# Antibody mutations at an acidic and hydrophobic site on a DUF1918 protein

The site on this DUF1918 domain-containing protein poses a mixed chemical problem. A loop presents a methionine and a phenylalanine, while the surface nearby carries acidic side chains and polar strand backbone. A binder has to cover the hydrophobic patch while accommodating these polar neighbours.

Target sequence: MSFEEDDVVVLHDEHSDFDGEQGTVTQIVETMFGDANYTVSFEDGQETGVPEDNLEAADEAEDDESDADEE

Starting antibody Fv: VH: QVQLVQSGAEVKKPGASVKVSCKASGYTFTTYRMNWVRQAPRQGLEWMGMINPKDGDPRYAQKFKDRVTMTRDTSTSTVYMELSSLRSEDTAVYYCARLDLSLDRYALDYWGQGTLVTVSS VL: DIVMTQTPLSLSVTPGQPASISCRSSESLKYLLGLTFLYWYLHKPGQPPQLLIYLASNRASGVPDRFSGSGSGTDFTLKISRVEAEDVGVYYCMQTHSGYLTFGGGTKVEIK

Predicted structure:
């Protein structure tokens, strides 16, 4: 498993209203084919059934997006 | 745009083997499982098995497990299905189809164009 | 092995009239997250199969709203509210619940 409960992640799913948004992993299930699937919670809702490859760790995404004014 | 492009039609004699290819484009090859489904003349759709392109791990339908081998080449985004000890009953159109692993879909969503394999003496 | 049984085997429909196709599974298809792993496909002559309905009741992208899926557990129905000439083909149910995919035997739909 690449992610654990309470990990902060960025969703990459063009079919989702939350594409590109940061959320928190709240549930993990193993599919009938042995792959991990995640529920990710956002401010305005959640996505269930998210495959691992649709998620990126938030610290990696933040490093790419934030060049300005770190203290 | 997702595309699955299969190799051309083949004619084989009984007892031979056939290897059909399916080249994927328009998506990340290793994130979807690839399936093989066939249809013999006047018959229904029949699932043969799948392969996980990430690690090459296959899962075969019981009917075919002793005669089918599925492999992949990640450098060319291509999966292969090889069926050995061919019989006339193996004459069919063979399709590749990808499985979406998102649980809110989890379906065979895109299919190749099909490959006719004819087994005759 | 999950066995998928479709009825009828064939169906001849006057254009504009409804059609109904049944699929029964040998085991419940309800599983992870309460989802039901049942699918409907249309196989038209000269084309690869086309996904119509996923997870029992959801229409795939681009599928007309005259198609609907319903059912739960082991008994499922595909309905076409008004059959059109382009709907001709063989309809299949399919399951992914067991991790081994199986199709129903097919229902041929024709225009009479």
């Amino acid at each position: 498993m690449s992610f654990e409960e309470d990990d902060v992640v960025v969703l990459h799913d063009e079919h989702s209203d939350f594409d590109g948004e940061q959320g928190t992993v709240t549930q993990i299930v193993e599919t009938m084919f042995g792959d991990a699937n995640y529920t990710v919670s956002f401010e305005d809702g959640q996505e269930t059934g998210v495959p691992e490859d649709n998620l990126e760790a938030a610290d990696e995404a933040e490093d790419d997006e934030s060049d300005a004014d770190e203290e | 745009q997702v595309q699955l492009v299969q190799s051309g039609a083949e004619v084989k004699k009984p007892g031979a083997s056939v290897k059909v290819s399916c080249k994927a484009s328009g998506y990340t090859f290793t994130t979807y499982r690839m399936n093989w489904v066939r249809q013999a003349p006047r018959q229904g759709l029949e699932w043969m098995g799948m392969i996980n392109p990430k690690d090459g791990d296959p899962r075969y339908a019981q009917k075919f497990k002793d005669r089918v081998t599925m492999t992949r080449d990640t450098s060319t985004s291509t999966v292969y299905m090889e069926l050995s000890s061919l019989r006339s009953e193996d004459t069919a159109v063979y399709y590749c189809a990808r499985l979406d692993l998102s649980l809110d879909r989890y379906a065979l969503d895109y299919w190749g164009q099909g490959t006719l394999v004819t087994v005759s003496s | 092995d999950i066995v998928m049984t479709q009825t009828p085997l064939s169906l001849s429909v006057t254009p504009g009239q409804p059609a109904s196709i049944s699929c029964r599974s040998s085991e419940s298809l309800k599983y992870l997250l309460g989802l039901t792993f049942l699918y409907w496909y249309l196989h038209k002559p000269g084309q690869p199969p086309q996904l119509l309905i996923y997870l029992a009741s959801n229409r795939a992208s681009g599928v007309p709203d005259r198609f609907s899926g319903s059912g739960s557990g082991t008994d499922f129905t595909l309905k076409i509210s008004r059959v059109e000439a382009e709907d001709v083909g063989v309809y299949y149910c399919m399951q992914t619940h067991s991790g081994y995919l199986t199709f129903g035997g097919g229902t041929k739909v024709e225009i009479k």

All structures and outcomes are computed rather than measured, with each effect inferred by comparing predicted interfaces. HC and LC mark the antibody's heavy- and light-chain residues, and unprefixed residues belong to the target. Numbering is sequential along each chain. Each trial mutates the best design so far, called the reference.

## Trial 1: HC S102Y

HC S102, in CDR-H3, hydrogen-bonds to the backbone of target G49 and rests against P51. The tyrosine variant's affinity is estimated to be far higher than that of the starting design, and it becomes the reference.

The ring lies across G49, V50, P51 and N54, and a hydrogen bond to D13 replaces the one to G49. HC K54 also packs against D53. Tyrosine probably succeeds by covering more surface while reaching a carboxylate with its hydroxyl.

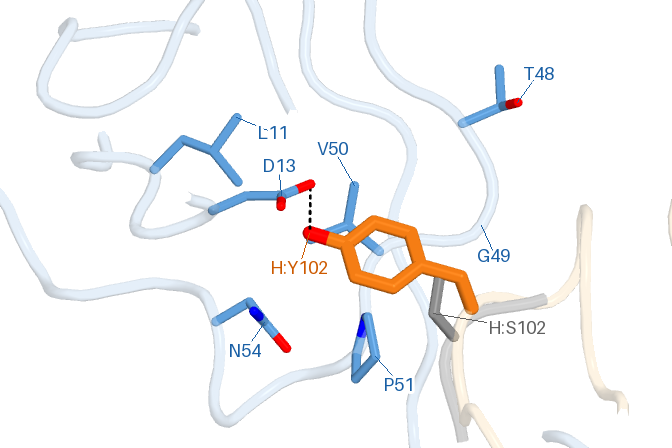
HC S102Y, with the old side chain gray, the new one orange, and target residues including D13, V50, P51 and N54 blue. Only one of the repeated predictions is pictured each time, with dashes for its possible hydrogen bonds; a bond that most other predictions lack is treated as absent in the text.

## Trial 2: HC K54H

HC K54, in CDR-H2, lies against target D53 and forms a salt bridge with it. With histidine here, the binder is expected to bind less avidly than the reference. Histidine only grazes D53 and, being shorter and mostly neutral, is probably a poor substitute in the ion pair.

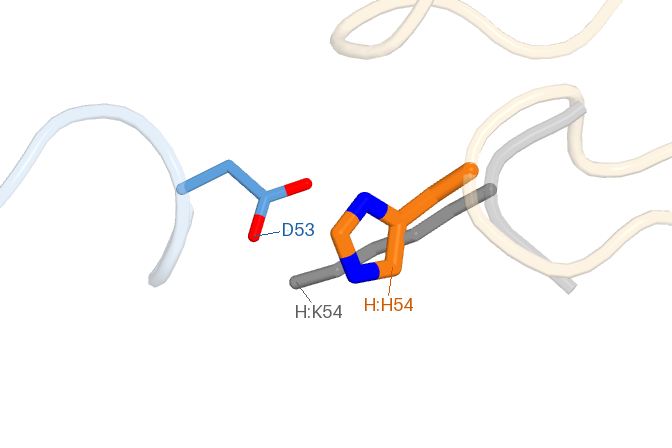
HC K54H beside target D53.

## Trial 3: HC R33V

HC R33, in CDR-H1, contacts target F33 and forms a salt bridge with D35. The valine variant is dropped, with far worse predicted binding. Its placement on the target is uncertain, so new contacts cannot be assigned, but a short, neutral side chain cannot supply the salt bridge.

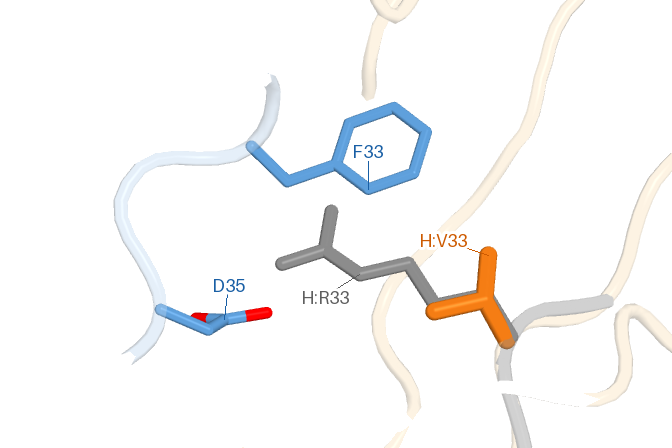
HC R33V laid onto the earlier design's pose, with target F33 and D35.

## Trial 4: LC H97F

LC H97, in CDR-L3, makes marginal contact with target M32. In the prediction, phenylalanine seems to hurt binding severely. No reliable bound arrangement emerges. The larger, nonpolar ring may disturb the neighbouring antibody loops, but the contacts do not establish a cause.

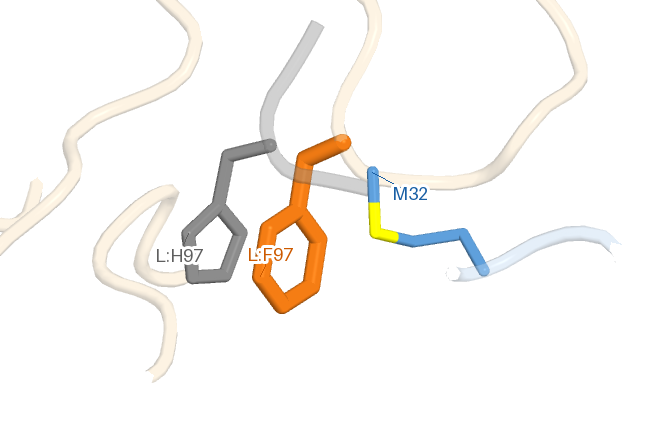
LC H97F near target M32.

## Trial 5: HC R33G

This mutation removes the HC R33 side chain, which engages both target F33 and D35. The variant's estimated affinity is far below that of the reference.

Glycine makes no stable target contact, and HC Y106 loses its packing against F33. A new hydrogen bond from HC N52 to D35 apparently fails to compensate. Together with the valine result, this suggests that the position needs arginine's reach and charge.

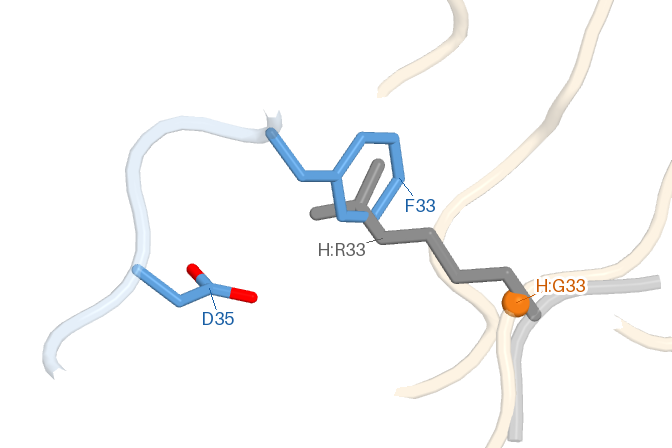
HC R33G with target F33 and D35.

## Trial 6: HC D104G

HC D104, in CDR-H3, only brushes target T48 and G49. The binder with glycine is predicted to bind less avidly than the reference.

Glycine has no persistent contact with the target. Elsewhere, HC T31 gains a hydrogen bond to D53, while HC K54 stops packing against it. These shifts do not clearly explain the loss, though glycine may make the loop too flexible.

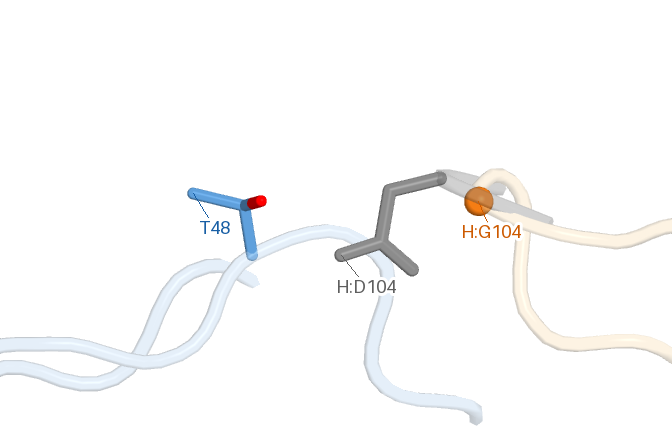
HC D104G beside target T48.

## Trial 7: LC L33G

LC L33, in CDR-L1, lightly touches target strand residues Q27 and V29. The glycine variant is set aside, as its modelled binding is far worse. It cannot be placed on the target with confidence. Such slight contacts hardly account for the effect, so leucine may instead support the shape of CDR-L1.

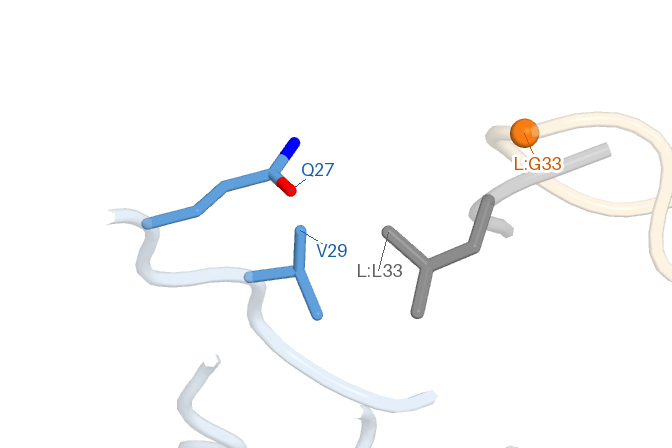
LC L33G with target Q27 and V29.

## Trial 8: HC T30N

HC T30, in CDR-H1, is just within reach of target D53. Asparagine seems not to matter for predicted binding, and the reference is unchanged. The new side chain is equally peripheral, which probably explains why either small polar residue serves.

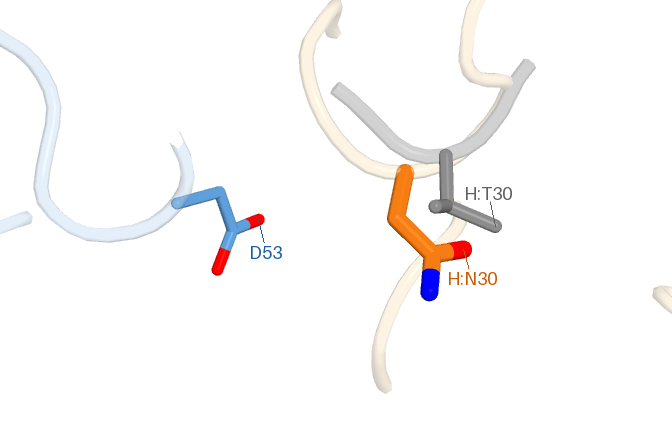
HC T30N near target D53.

## Trial 9: HC Y106L

HC Y106, in CDR-H3, sits against target loop residues M32 and F33. Affinity is estimated to be higher with leucine, and this variant becomes the reference.

Leucine keeps both contacts, and HC L103 gains one with M32, although HC L101 loses its backbone hydrogen bond to N37. A smaller aliphatic side chain may let CDR-H3 fit more closely around the hydrophobic loop.

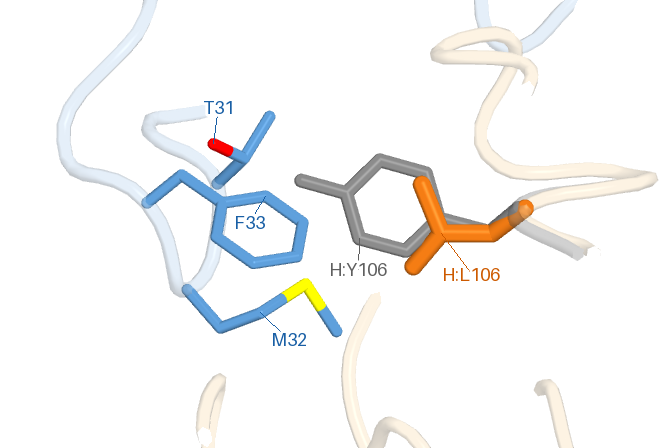
HC Y106L with target T31, M32 and F33.

## Trial 10: HC T31S

HC T31, in CDR-H1, rests against target D53. The binder with serine is expected to bind about as avidly as the reference, so threonine stays.

Serine adds a hydrogen bond to D53, HC L101 regains its bond to N37, and LC L101 meets F33. However, HC Y102 loses packing against G49, as does HC L103 against target T31 and M32. The gains and losses plausibly cancel.

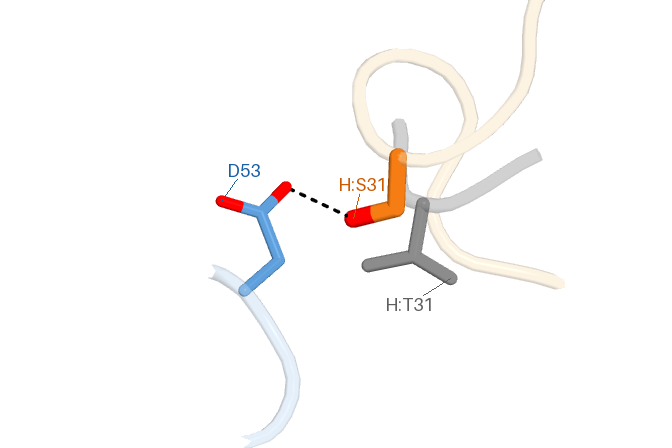
HC T31S beside target D53.

## Trial 11: HC D104T

In the current reference, HC D104 holds its negative charge close to that of target E47. The threonine variant is kept as the new reference, with far better predicted binding.

Threonine removes the like-charge pairing and packs against T48. Glycine also removes the charge yet fares worse in an earlier background, so neutrality alone is unlikely to suffice. The added packing and a more restrained backbone probably contribute.

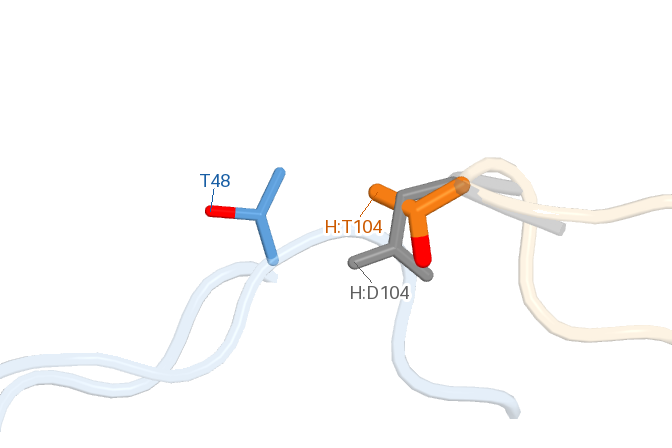
HC D104T beside target T48.

## Trial 12: HC L103R

HC L103, in CDR-H3, contacts target T31, M32 and N37, and its backbone hydrogen-bonds to that of G49. Arginine seems to hurt modelled binding badly.

The backbone bond survives and a salt bridge forms with E47, but the leucine's packing disappears, and HC Y102 loses contact with V50, P51 and N54. These losses appear to outweigh both the ion pair and new contacts made by HC T31 and HC R33.

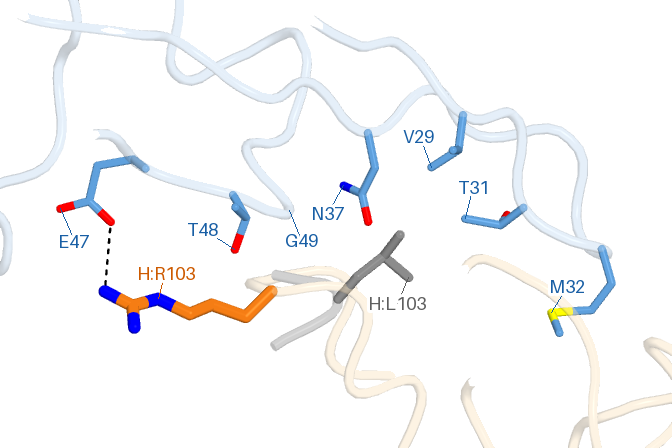
HC L103R among target residues including T31, M32, N37, E47 and G49.

## Trial 13: HC L101V

HC L101, in CDR-H3, leans on target P51. The valine variant's affinity is estimated to be far lower than that of the reference.

Valine still touches P51, and hydrogen bonds appear, including one from its backbone to N37. Meanwhile, HC R59 loses packing against F33, and HC L103 against target T31. Branching next to the backbone may shift the loop, although the contacts do not fully explain so large an effect.

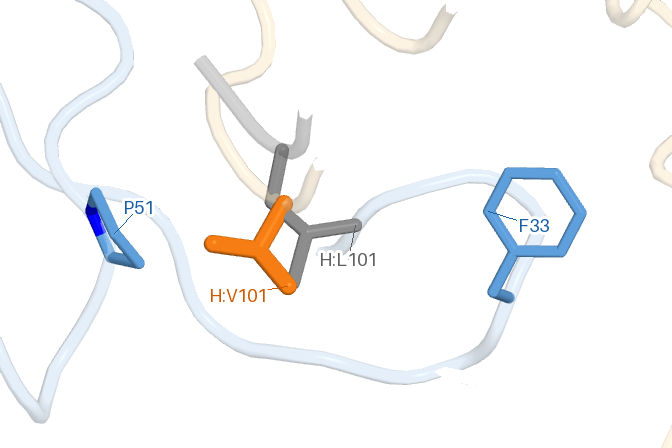
HC L101V with target F33 and P51.

## Trial 14: HC L103W

This mutation enlarges HC L103, which fits against target T31, M32 and N37. With tryptophan, the binder is predicted to bind far less avidly than the reference.

Tryptophan retains those contacts and the backbone bond, and adds packing against V29 and G49. However, LC L32 loses its contacts with target T31 and M32, suggesting that the indole crowds out the light chain. Both replacements thus point to a space suited to a medium-sized hydrophobic residue.

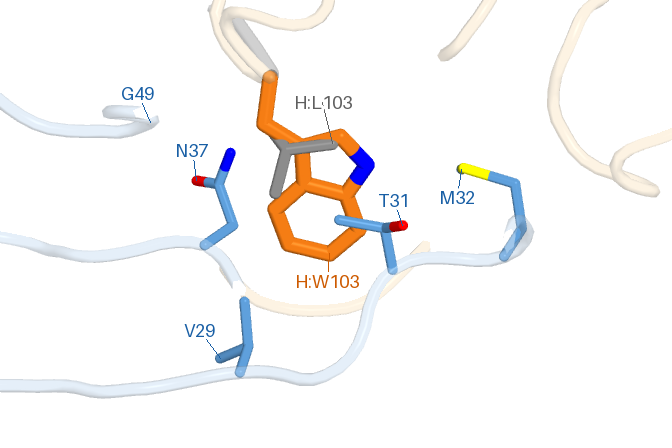
HC L103W with target V29, T31, M32, N37 and G49.

## Trial 15: HC T31S

HC T31 still contacts target D53, and serine is now tried in a reference carrying HC D104T. The variant brings no clear gain or loss in predicted binding and is not carried forward. Serine again keeps the contact and hydrogen-bonds to D53, while HC R33 gains a bond to the F33 backbone. Such bonds may do little more than replace those made with water.

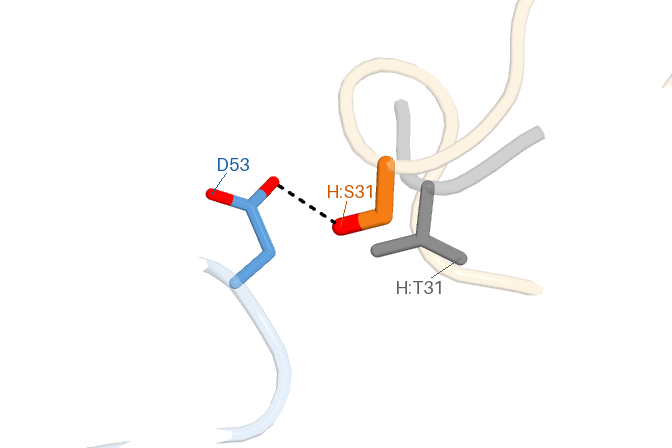
HC T31S near target D53.

## Trial 16: HC K54E

This mutation reverses the charge of HC K54, the salt-bridge partner of target D53. It seems to hurt computed binding. Glutamate puts a negative charge near D53, replacing attraction with likely repulsion. As with histidine, the result suggests a preference for a positive charge here.

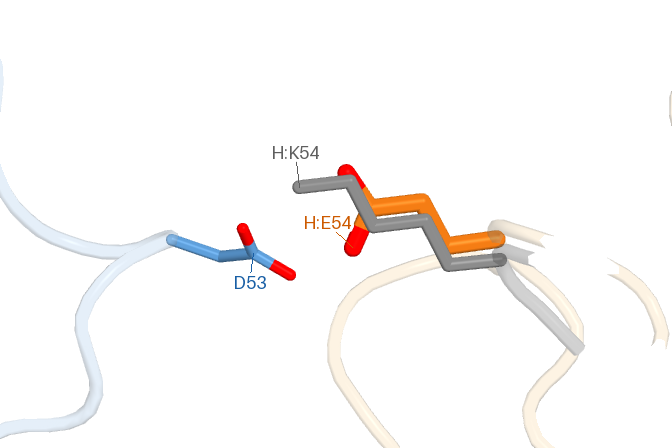
HC K54E beside target D53.

## Trial 17: LC H97A

Alanine shortens LC H97, which only skims target M32. The variant's estimated affinity is close to that of the reference, which stays in place. Contact with M32 remains marginal. The histidine ring therefore appears dispensable, and the phenylalanine result more likely reflects excess bulk than a lost interaction.

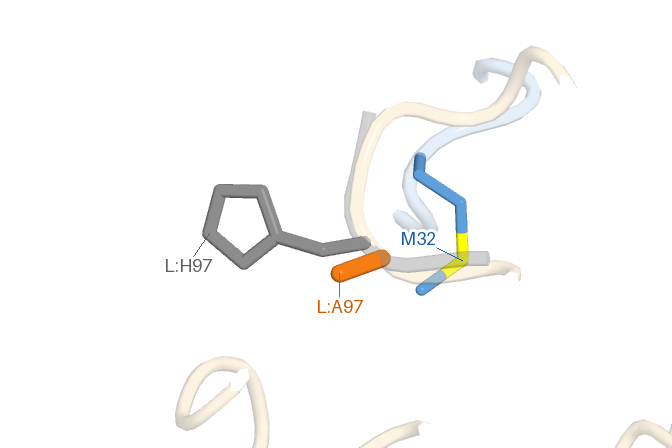
LC H97A near target M32.

## Trial 18: LC G99M

LC G99, in CDR-L3, makes faint contact with target M32 and F33. The binder with methionine is expected to bind far less avidly than the reference.

Methionine packs against F33, but HC R59 and HC L106 both lose contact with that ring, and HC R59 also loses its hydrogen bond to the M32 backbone. The added side chain probably intrudes on an already well-filled pocket.

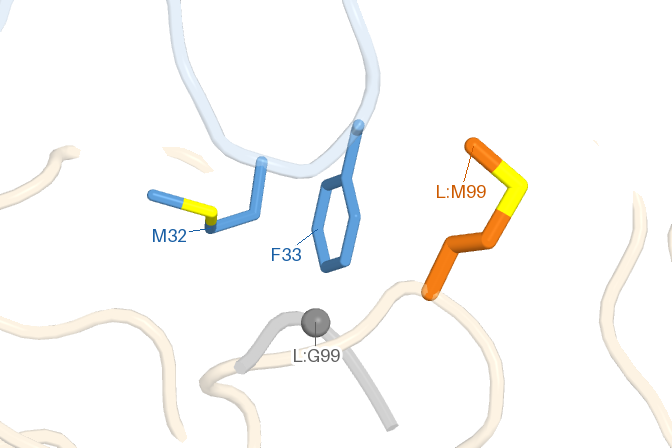
LC G99M with target M32 and F33.

## The final design and the target's preferences

The best design carries HC S102Y, HC D104T and HC Y106L. It is predicted to bind far better than the starting design, and its interface is modelled with confidence.

Final sequence: VH: QVQLVQSGAEVKKPGASVKVSCKASGYTFTTYRMNWVRQAPRQGLEWMGMINPKDGDPRYAQKFKDRVTMTRDTSTSTVYMELSSLRSEDTAVYYCARLDLYLTRLALDYWGQGTLVTVSS VL: DIVMTQTPLSLSVTPGQPASISCRSSESLKYLLGLTFLYWYLHKPGQPPQLLIYLASNRASGVPDRFSGSGSGTDFTLKISRVEAEDVGVYYCMQTHSGYLTFGGGTKVEIK

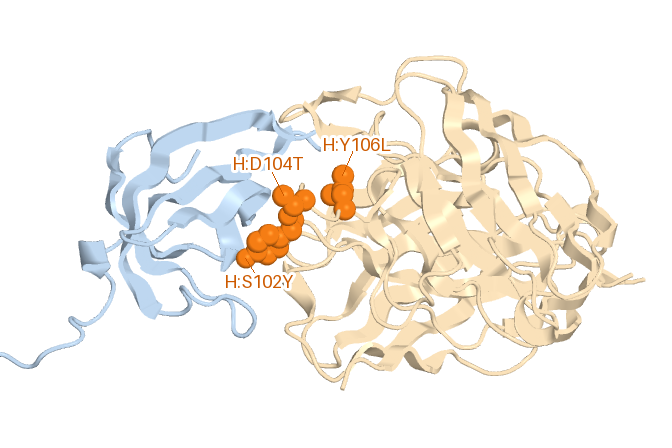
The final complex, with the target pale blue, the binder pale orange, and side chains that differ from the start as orange spheres.

The predictions favor a close fit around target M32 and F33. HC M50, HC L99, HC R33 and HC R59 surround F33, while LC Y31, LC L32 and LC F37 cover M32, and HC L106 touches both. Along the neighbouring strands, they favor tyrosine at HC 102 to cover P51 and reach D13, leucines at HC 101 and HC 103, and neutral threonine at HC 104 against T48. Positive side chains at HC 33 and HC 54 complement D35 and D53, respectively.

They disfavor losing those charges, adding bulk at HC 103, LC 97 or LC 99, shortening HC 101 to valine, and placing glycine at HC 104 or LC 33. Small polar swaps at HC 30 and HC 31 matter little. Overall, the predictions favor side chains that add contact while leaving their neighbours' packing intact.